The starting design is a 90-residue minibinder that lays two helices against a DUF429 domain-containing protein from an unclassified Thioalkalivibrio. The target sequence may represent just one domain of that protein.

Target sequence: MSREVCIIGVDCATQPRKTGLARASWSGDQIRLEEARRAHPSEPVADVLCAWMSTPNPVLLCLDAPLGWPAALGQALSGHRAGEGIAEAADAMFHRHTDRVIRARLGKRPLEVGANFIARMALAAVQLLQELRARSGLAFALPQSAGPINESAAIEVYPAALRRLRGWDDRAAVHSGLVATFADPMPNLADVTDDVQDAVLCVLAGADFLRGRAVGPSTDELVLAEREGWIWSADPDPLLSSESGAPRRAS

Starting binder sequence: MNMEKLAQIFDDFAEYQEKIVYEFAEEVEDALEDLARAGTGDALEKFLKQFGNLVERLIRQTVQFFKDLILDLIKFAKEEKEAERKRRGL

All structures and effects described here come from a structure prediction model, not from measurement, and real binding may differ.

The binder's first helix presents an acidic stretch, from Glu26 to Asp34, to the target's Arg103, Lys108, Arg109 and Arg164. Beside it, binder residues including Lys19 and Tyr22 cover a hydrophobic patch formed by target Leu111 and Phe117. On the second helix, Arg57 and Arg60 pair with the target's Asp198 and Asp194, while Asp68 and Asp72 pair with its Arg38 and Arg17. Every mutation is in the binder, and each variant is built on the best design so far and compared with it.

The first variant changes lysine 46 to phenylalanine and comes out behind in the prediction. Lys46, on the second helix, has no steady contact with the target, yet with Phe46 the binder can no longer be placed with confidence. The contacts do not explain this result. Lys46 stays.

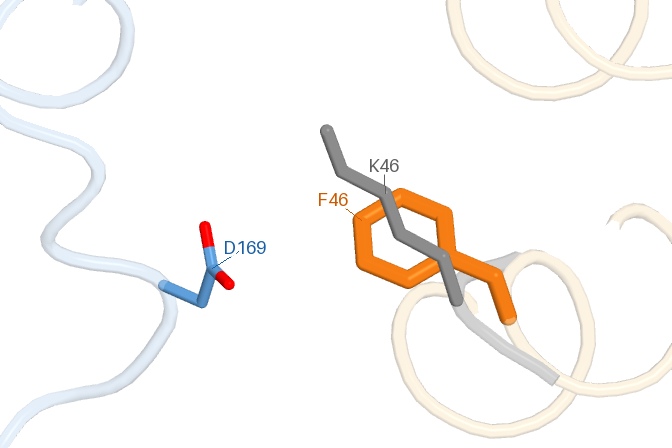
Lysine 46 to phenylalanine, shown with target Asp169, with the old side chain in gray, the new one in orange and the target in blue. In every panel, a dashed line is a polar contact in that particular model; the description keeps to bonds found in a majority of the models.

Changing aspartate 72 to phenylalanine is predicted to destabilize the complex. Asp72, on the second helix, lies against target Arg17 and forms a salt bridge with it, whereas the variant has no reliable binding arrangement. An aromatic ring cannot supply the negative charge, which may be what holds this end of the helix in place. The mutation is dropped.

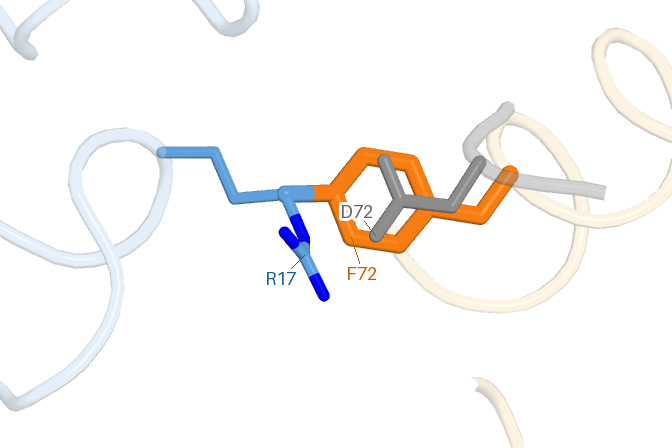
Aspartate 72 to phenylalanine, beside target Arg17.

With glutamate 23 to isoleucine and aspartate 68 to tyrosine together, the modelled interaction gets weaker. Before the change, Glu23 on the first helix rests on target Leu111, and Asp68 on the second pairs with target Arg38. Afterward the binder's placement is too uncertain to read contacts from. Losing the charge pair is a plausible cause, but either mutation could be responsible. The starting design remains the best so far.

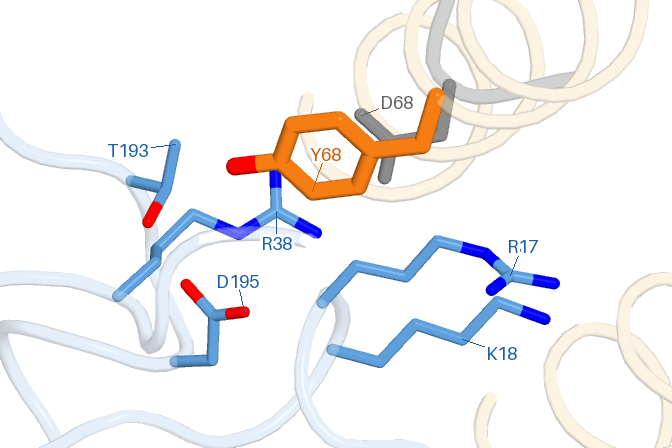
Aspartate 68 to tyrosine, overlaid on the earlier design's pose, with target Arg17, Lys18 and Arg38.

Glutamate 15 to leucine, on the first helix, is expected to enhance affinity. Glu15 both touches target Arg120 and forms a salt bridge with it, and Leu15 keeps the contact without the charge. Arginine has a long aliphatic stem, and a nonpolar neighbor may gain more from covering it than a carboxylate gains from an exposed ion pair. Leu15 is carried forward.

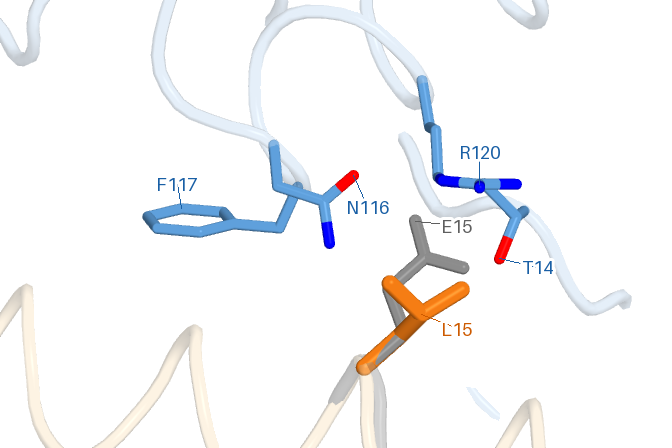
Glutamate 15 to leucine, with target Asn116, Phe117 and Arg120.

The variant with glutamate 26 to valine comes out far ahead in the prediction. Glu26, on the first helix, sits against target Arg109 and Leu111 and pairs with the arginine's charge. Val26 gives up the salt bridge but stays against both residues, so the site probably prefers a compact hydrophobic group to a partly buried carboxylate.

Nearby contacts rearrange as well. Binder Tyr16 reaches target Phe117 as Glu18 and Tyr22 leave it, binder Lys19 loses touch with target Met121, and Tyr22 gains a hydrogen bond to the backbone of target Glu112. Val26 joins Leu15 in the best design so far.

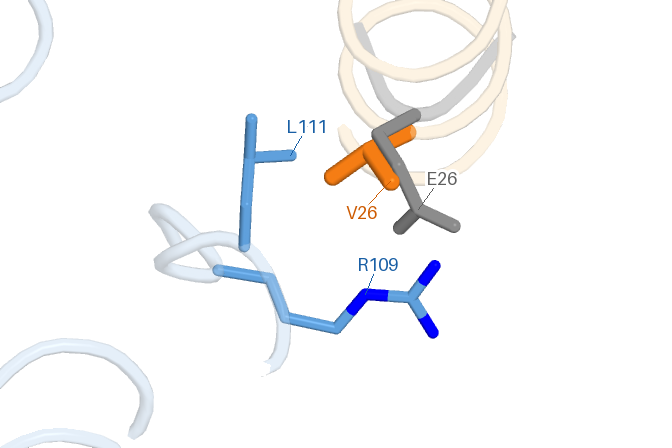
Glutamate 26 to valine, with target Arg109 and Leu111.

Mutating glutamine 61 to alanine is expected to reduce affinity. Gln61, on the second helix, only grazes target Asp194, and Ala61 makes no lasting contact. Binder Arg57 also loses its salt bridge to Asp194, which suggests that the glutamine helps organize the polar side chains around that aspartate. Gln61 is retained.

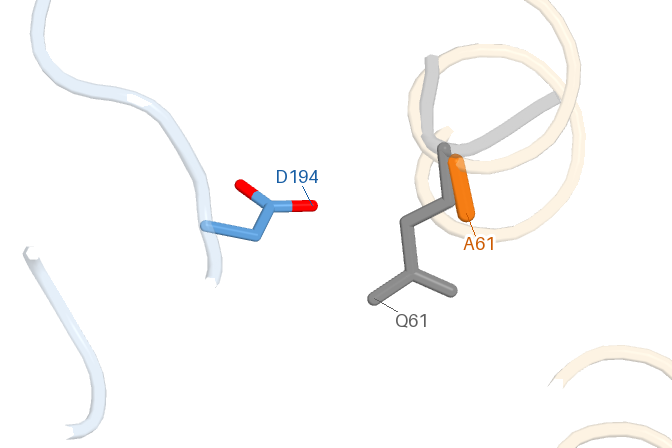
Glutamine 61 to alanine, near target Asp194.

Glutamate 27 to aspartate, combined with lysine 75 to aspartate, is predicted to stabilize the complex. On the first helix, the shorter Asp27 keeps the salt bridge to target Lys108 but no longer packs against it. On the second, Lys75 only brushes target Ser42, whereas Asp75 forms a salt bridge with target Arg17. Binder Asp68 also settles against target Lys18. Reversing a positive charge beside these basic residues is an appealing explanation, though neither mutation is tested alone. Both are carried forward.

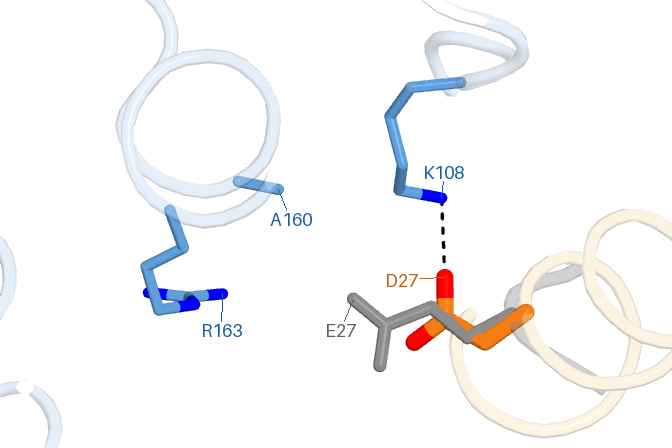
Glutamate 27 to aspartate, with target Lys108, Ala160 and Arg163.

On changing tyrosine 22 to asparagine, the modelled interaction gets much weaker. Tyr22, on the first helix, lies across target Leu111 and Ala115 and hydrogen bonds to the backbone of Glu112 in the same loop. Asn22 keeps only the Leu111 contact, which binder Glu23 now shares. Asparagine is probably too short to cover this surface and reach the backbone. Tyr22 stays.

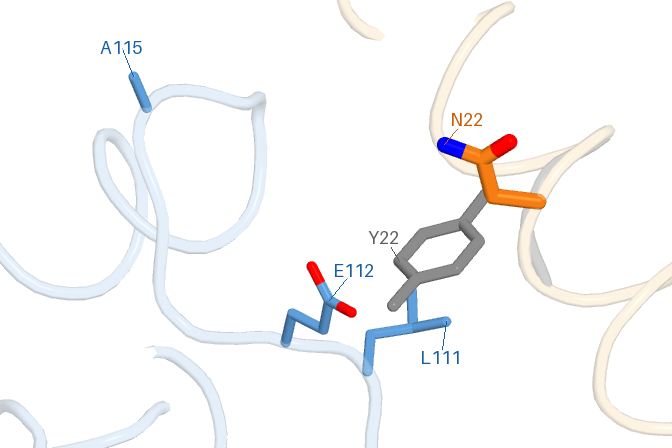
Tyrosine 22 to asparagine, with target Leu111, Glu112 and Ala115.

Glutamate 33 to lysine leaves the predicted affinity about the same. This first-helix position loses its salt bridge to target Arg103 and instead puts a positive charge beside it. However, binder Glu29 picks up a salt bridge to Arg103, so a neighboring acid may be covering for the loss. The mutation is not adopted.

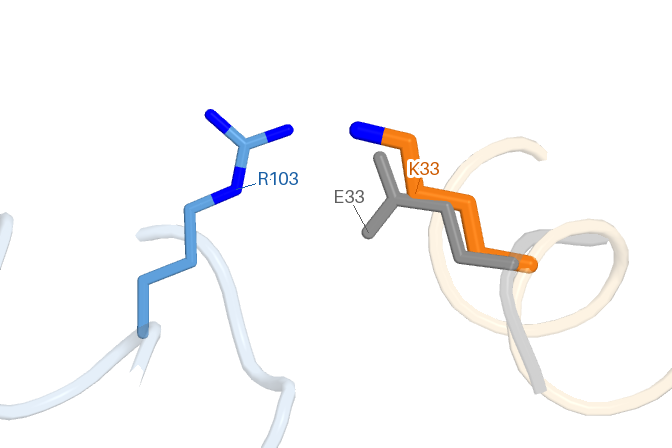
Glutamate 33 to lysine, beside target Arg103.

At the same position, glutamate 33 to aspartate comes out roughly level in the prediction. Asp33 preserves the salt bridge with target Arg103. Elsewhere, binder Asp30 gains contact with target Arg109, and binder Arg37 approaches the like charge of target Arg164. Position 33 appears tolerant of changes in both length and charge, and the best design so far keeps Glu33.

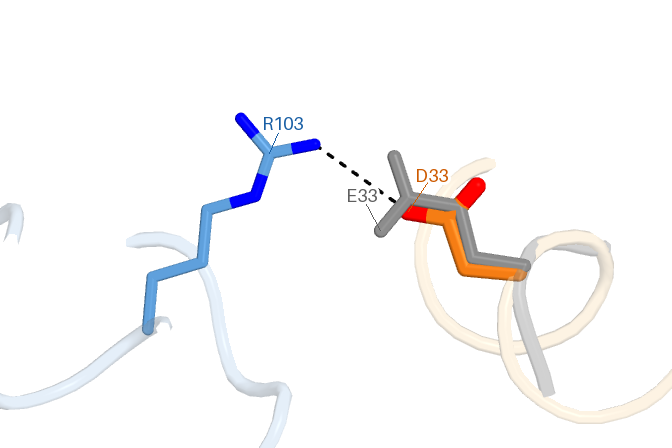
Glutamate 33 to aspartate, beside target Arg103.

A variant pairing aspartate 27 to tyrosine with arginine 60 to glutamine is predicted to destabilize the complex. Tyr27 lies against target Lys108 and Ala160 but cannot replace the salt bridge to the lysine. Arg60 touches target Arg171, despite their like charges, and pairs with target Asp194, while Gln60 merely skims Arg171. Binder Gln61 also loses a hydrogen bond to Asp194. Each helix gives up charge pairing, so either mutation may account for the outcome, and neither is kept.

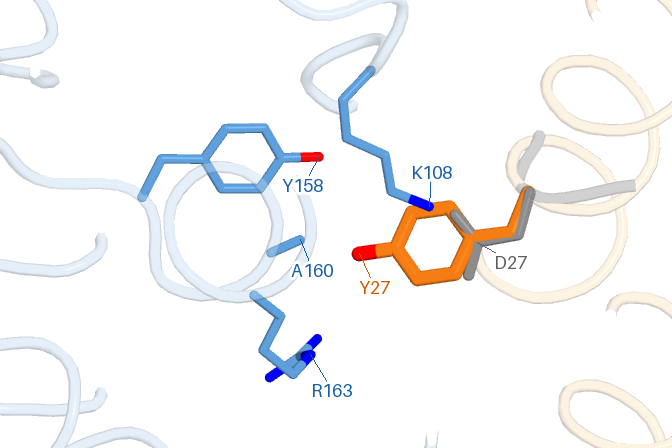
Aspartate 27 to tyrosine, with target Lys108, Tyr158, Ala160 and Arg163.

Tyrosine 22 to tryptophan, together with phenylalanine 65 to tryptophan, comes out behind in the prediction. Trp22 still covers target Leu111 and Ala115 but lacks the hydrogen bond to the Glu112 backbone. On the second helix, Phe65 has marginal contact with target Lys18, and Trp65 has no stable partner. Binder Leu15 and Glu23 gain contact with target Phe117 and Leu111, respectively, and binder Arg37 nears target Arg164. The missing hydrogen bond may outweigh the added packing, although Trp65 could also contribute. Both mutations are dropped.

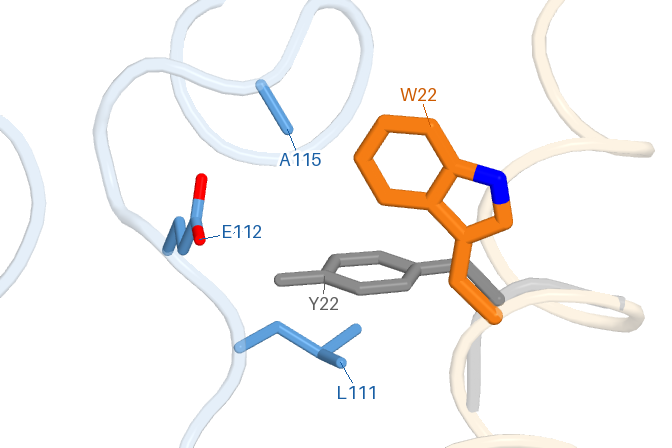
Tyrosine 22 to tryptophan, with target Leu111, Glu112 and Ala115.

With glutamate 29 to alanine, the modelled interaction is essentially unchanged. Glu29, on the first helix, forms a salt bridge with target Arg109, which Ala29 hardly reaches. Binder Asp30 moves against Arg109 and binder Asp12 gains a hydrogen bond to target Gln15, while binder Asp68 stops packing against target Lys18. The salt bridge seems dispensable, perhaps because Asp30 also engages that arginine. The best design so far is unchanged.

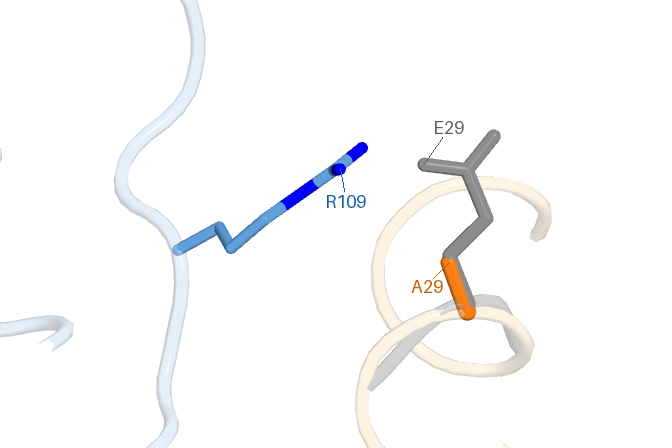
Glutamate 29 to alanine, beside target Arg109.

Combining aspartate 12 to asparagine with lysine 19 to leucine has little effect on expected affinity. Both first-helix positions keep their partners, target Gln15 for residue 12 and target Phe117 for residue 19, while binder Gln61 loses its hydrogen bond to target Asp194. Neither mutated position seems to need its charge, though opposing effects could be cancelling. The pair is not carried forward.

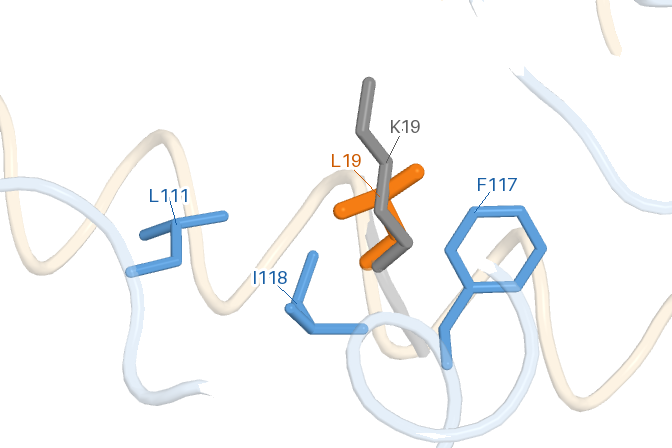
Lysine 19 to leucine, with target Leu111, Phe117 and Ile118.

Glutamate 29 to alanine, this time with phenylalanine 65 to asparagine, is expected to enhance affinity. Ala29 again gives up the salt bridge to target Arg109, while Asn65 forms a hydrogen bond with target Lys18, which the phenylalanine scarcely met. Binder Glu23 and Gln64 gain contact with target Leu111 and Arg38, respectively, and binder Arg37 draws close to target Arg164.

Because Ala29 alone makes little difference on the same background, the gain probably comes from Asn65, whose amide can accept a hydrogen bond from lysine. It could still depend on the pairing. Both mutations enter the best design so far.

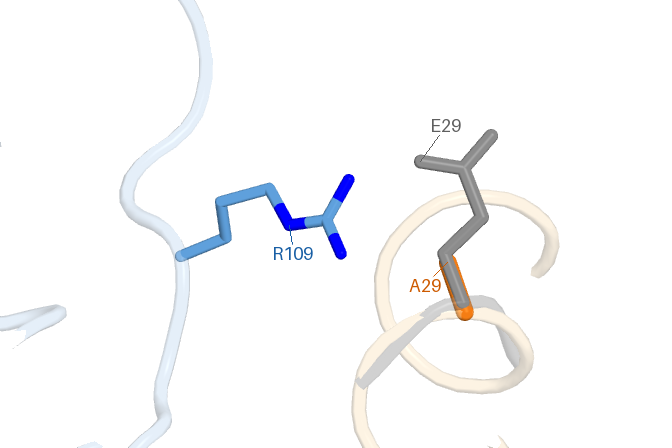
Glutamate 29 to alanine in the paired variant, beside target Arg109.

When aspartate 34 to leucine accompanies arginine 60 to tryptophan, the modelled interaction gets weaker. Leu34, on the first helix, loses the salt bridge to target Arg164 and finds no steady replacement. Trp60 stays against target Arg171 and removes the like-charge pairing, but it lets go of target Asp194. Binder Asp30 also trades target Lys108 for Arg103, and binder Glu33 loses its salt bridge to target Arg109. Hydrophobic groups seem a poor match for these charged surroundings, though their separate effects are unknown. Neither is adopted.

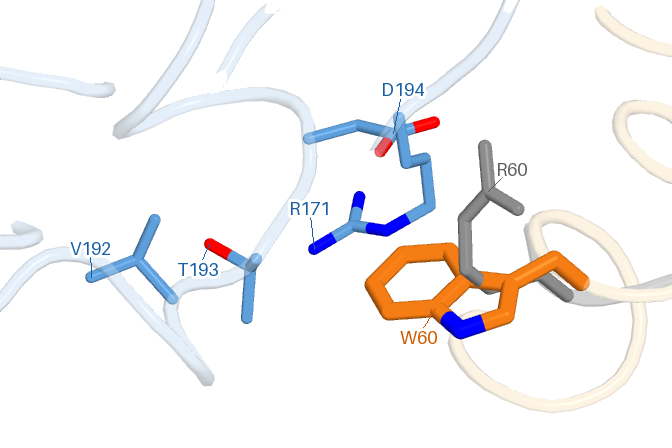
Arginine 60 to tryptophan, with target Arg171, Thr193 and Asp194.

The variant with tyrosine 22 to methionine and glutamine 64 to histidine comes out far behind in the prediction. Met22 only grazes target Leu111, losing the tyrosine's contact with Ala115 and its hydrogen bond to the Glu112 backbone. On the second helix, Gln64 rests on target Arg38 and Thr193, whereas His64 just brushes Lys18. Binder Glu18 also loses a hydrogen bond to target Asn116. The large loss with Asn22 makes position 22 a likely cause, but His64 may share the responsibility. Both mutations are dropped.

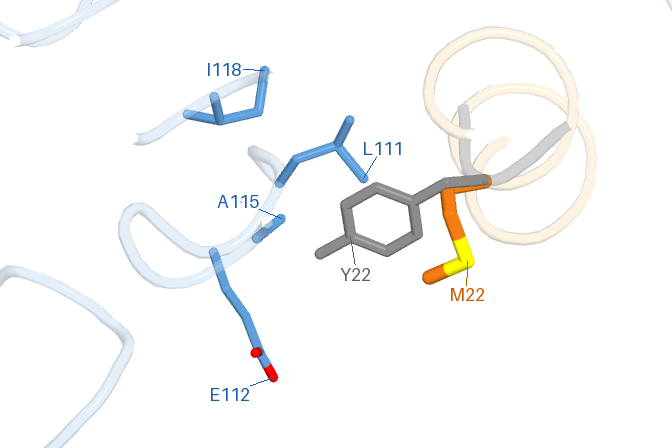
Tyrosine 22 to methionine, with target Leu111, Glu112, Ala115 and Ile118.

The best design overall carries Leu15, Val26, Asp27, Ala29, Asn65 and Asp75. It comes out far ahead of the starting design in the prediction, and its interface is modelled with confidence.

Final binder sequence: MNMEKLAQIFDDFALYQEKIVYEFAVDVADALEDLARAGTGDALEKFLKQFGNLVERLIRQTVQNFKDLILDLIDFAKEEKEAERKRRGL

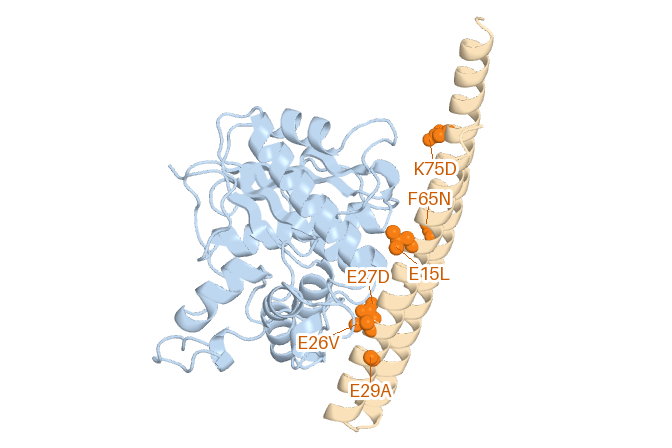
The whole final complex, with the target in pale blue, the binder in pale orange and the side chains that differ from the start as orange spheres.

Against this target, the predictions favor a first helix with a hydrophobic stretch followed by an acidic one. Binder position 26 does better with a compact nonpolar side chain against target Arg109 and Leu111, as does position 15 with leucine against target Arg120, even though each gives up a salt bridge. Position 22 favors tyrosine, which both covers target Leu111 and Ala115 and bonds to the Glu112 backbone. Every variant that replaces it falls behind. The favored design keeps acids at binder positions 27, 30 and 34, facing target Lys108, Arg109 and Arg164, although none is tested alone. The charges at positions 29 and 33 each appear dispensable.

On the second helix, the predictions favor polar and charged partners: acids at binder positions 68, 72 and 75 for target Arg17, Lys18 and Arg38, a small hydrogen-bonding side chain at 65 for target Lys18, and Arg60 and Gln61 around target Asp194. Several of these preferences rest on paired mutations and are correspondingly less certain. The predictions argue against replacing Tyr22, trimming Gln61 to alanine, or exchanging charged side chains for bulky hydrophobic ones away from the target's Leu111 and Phe117 patch.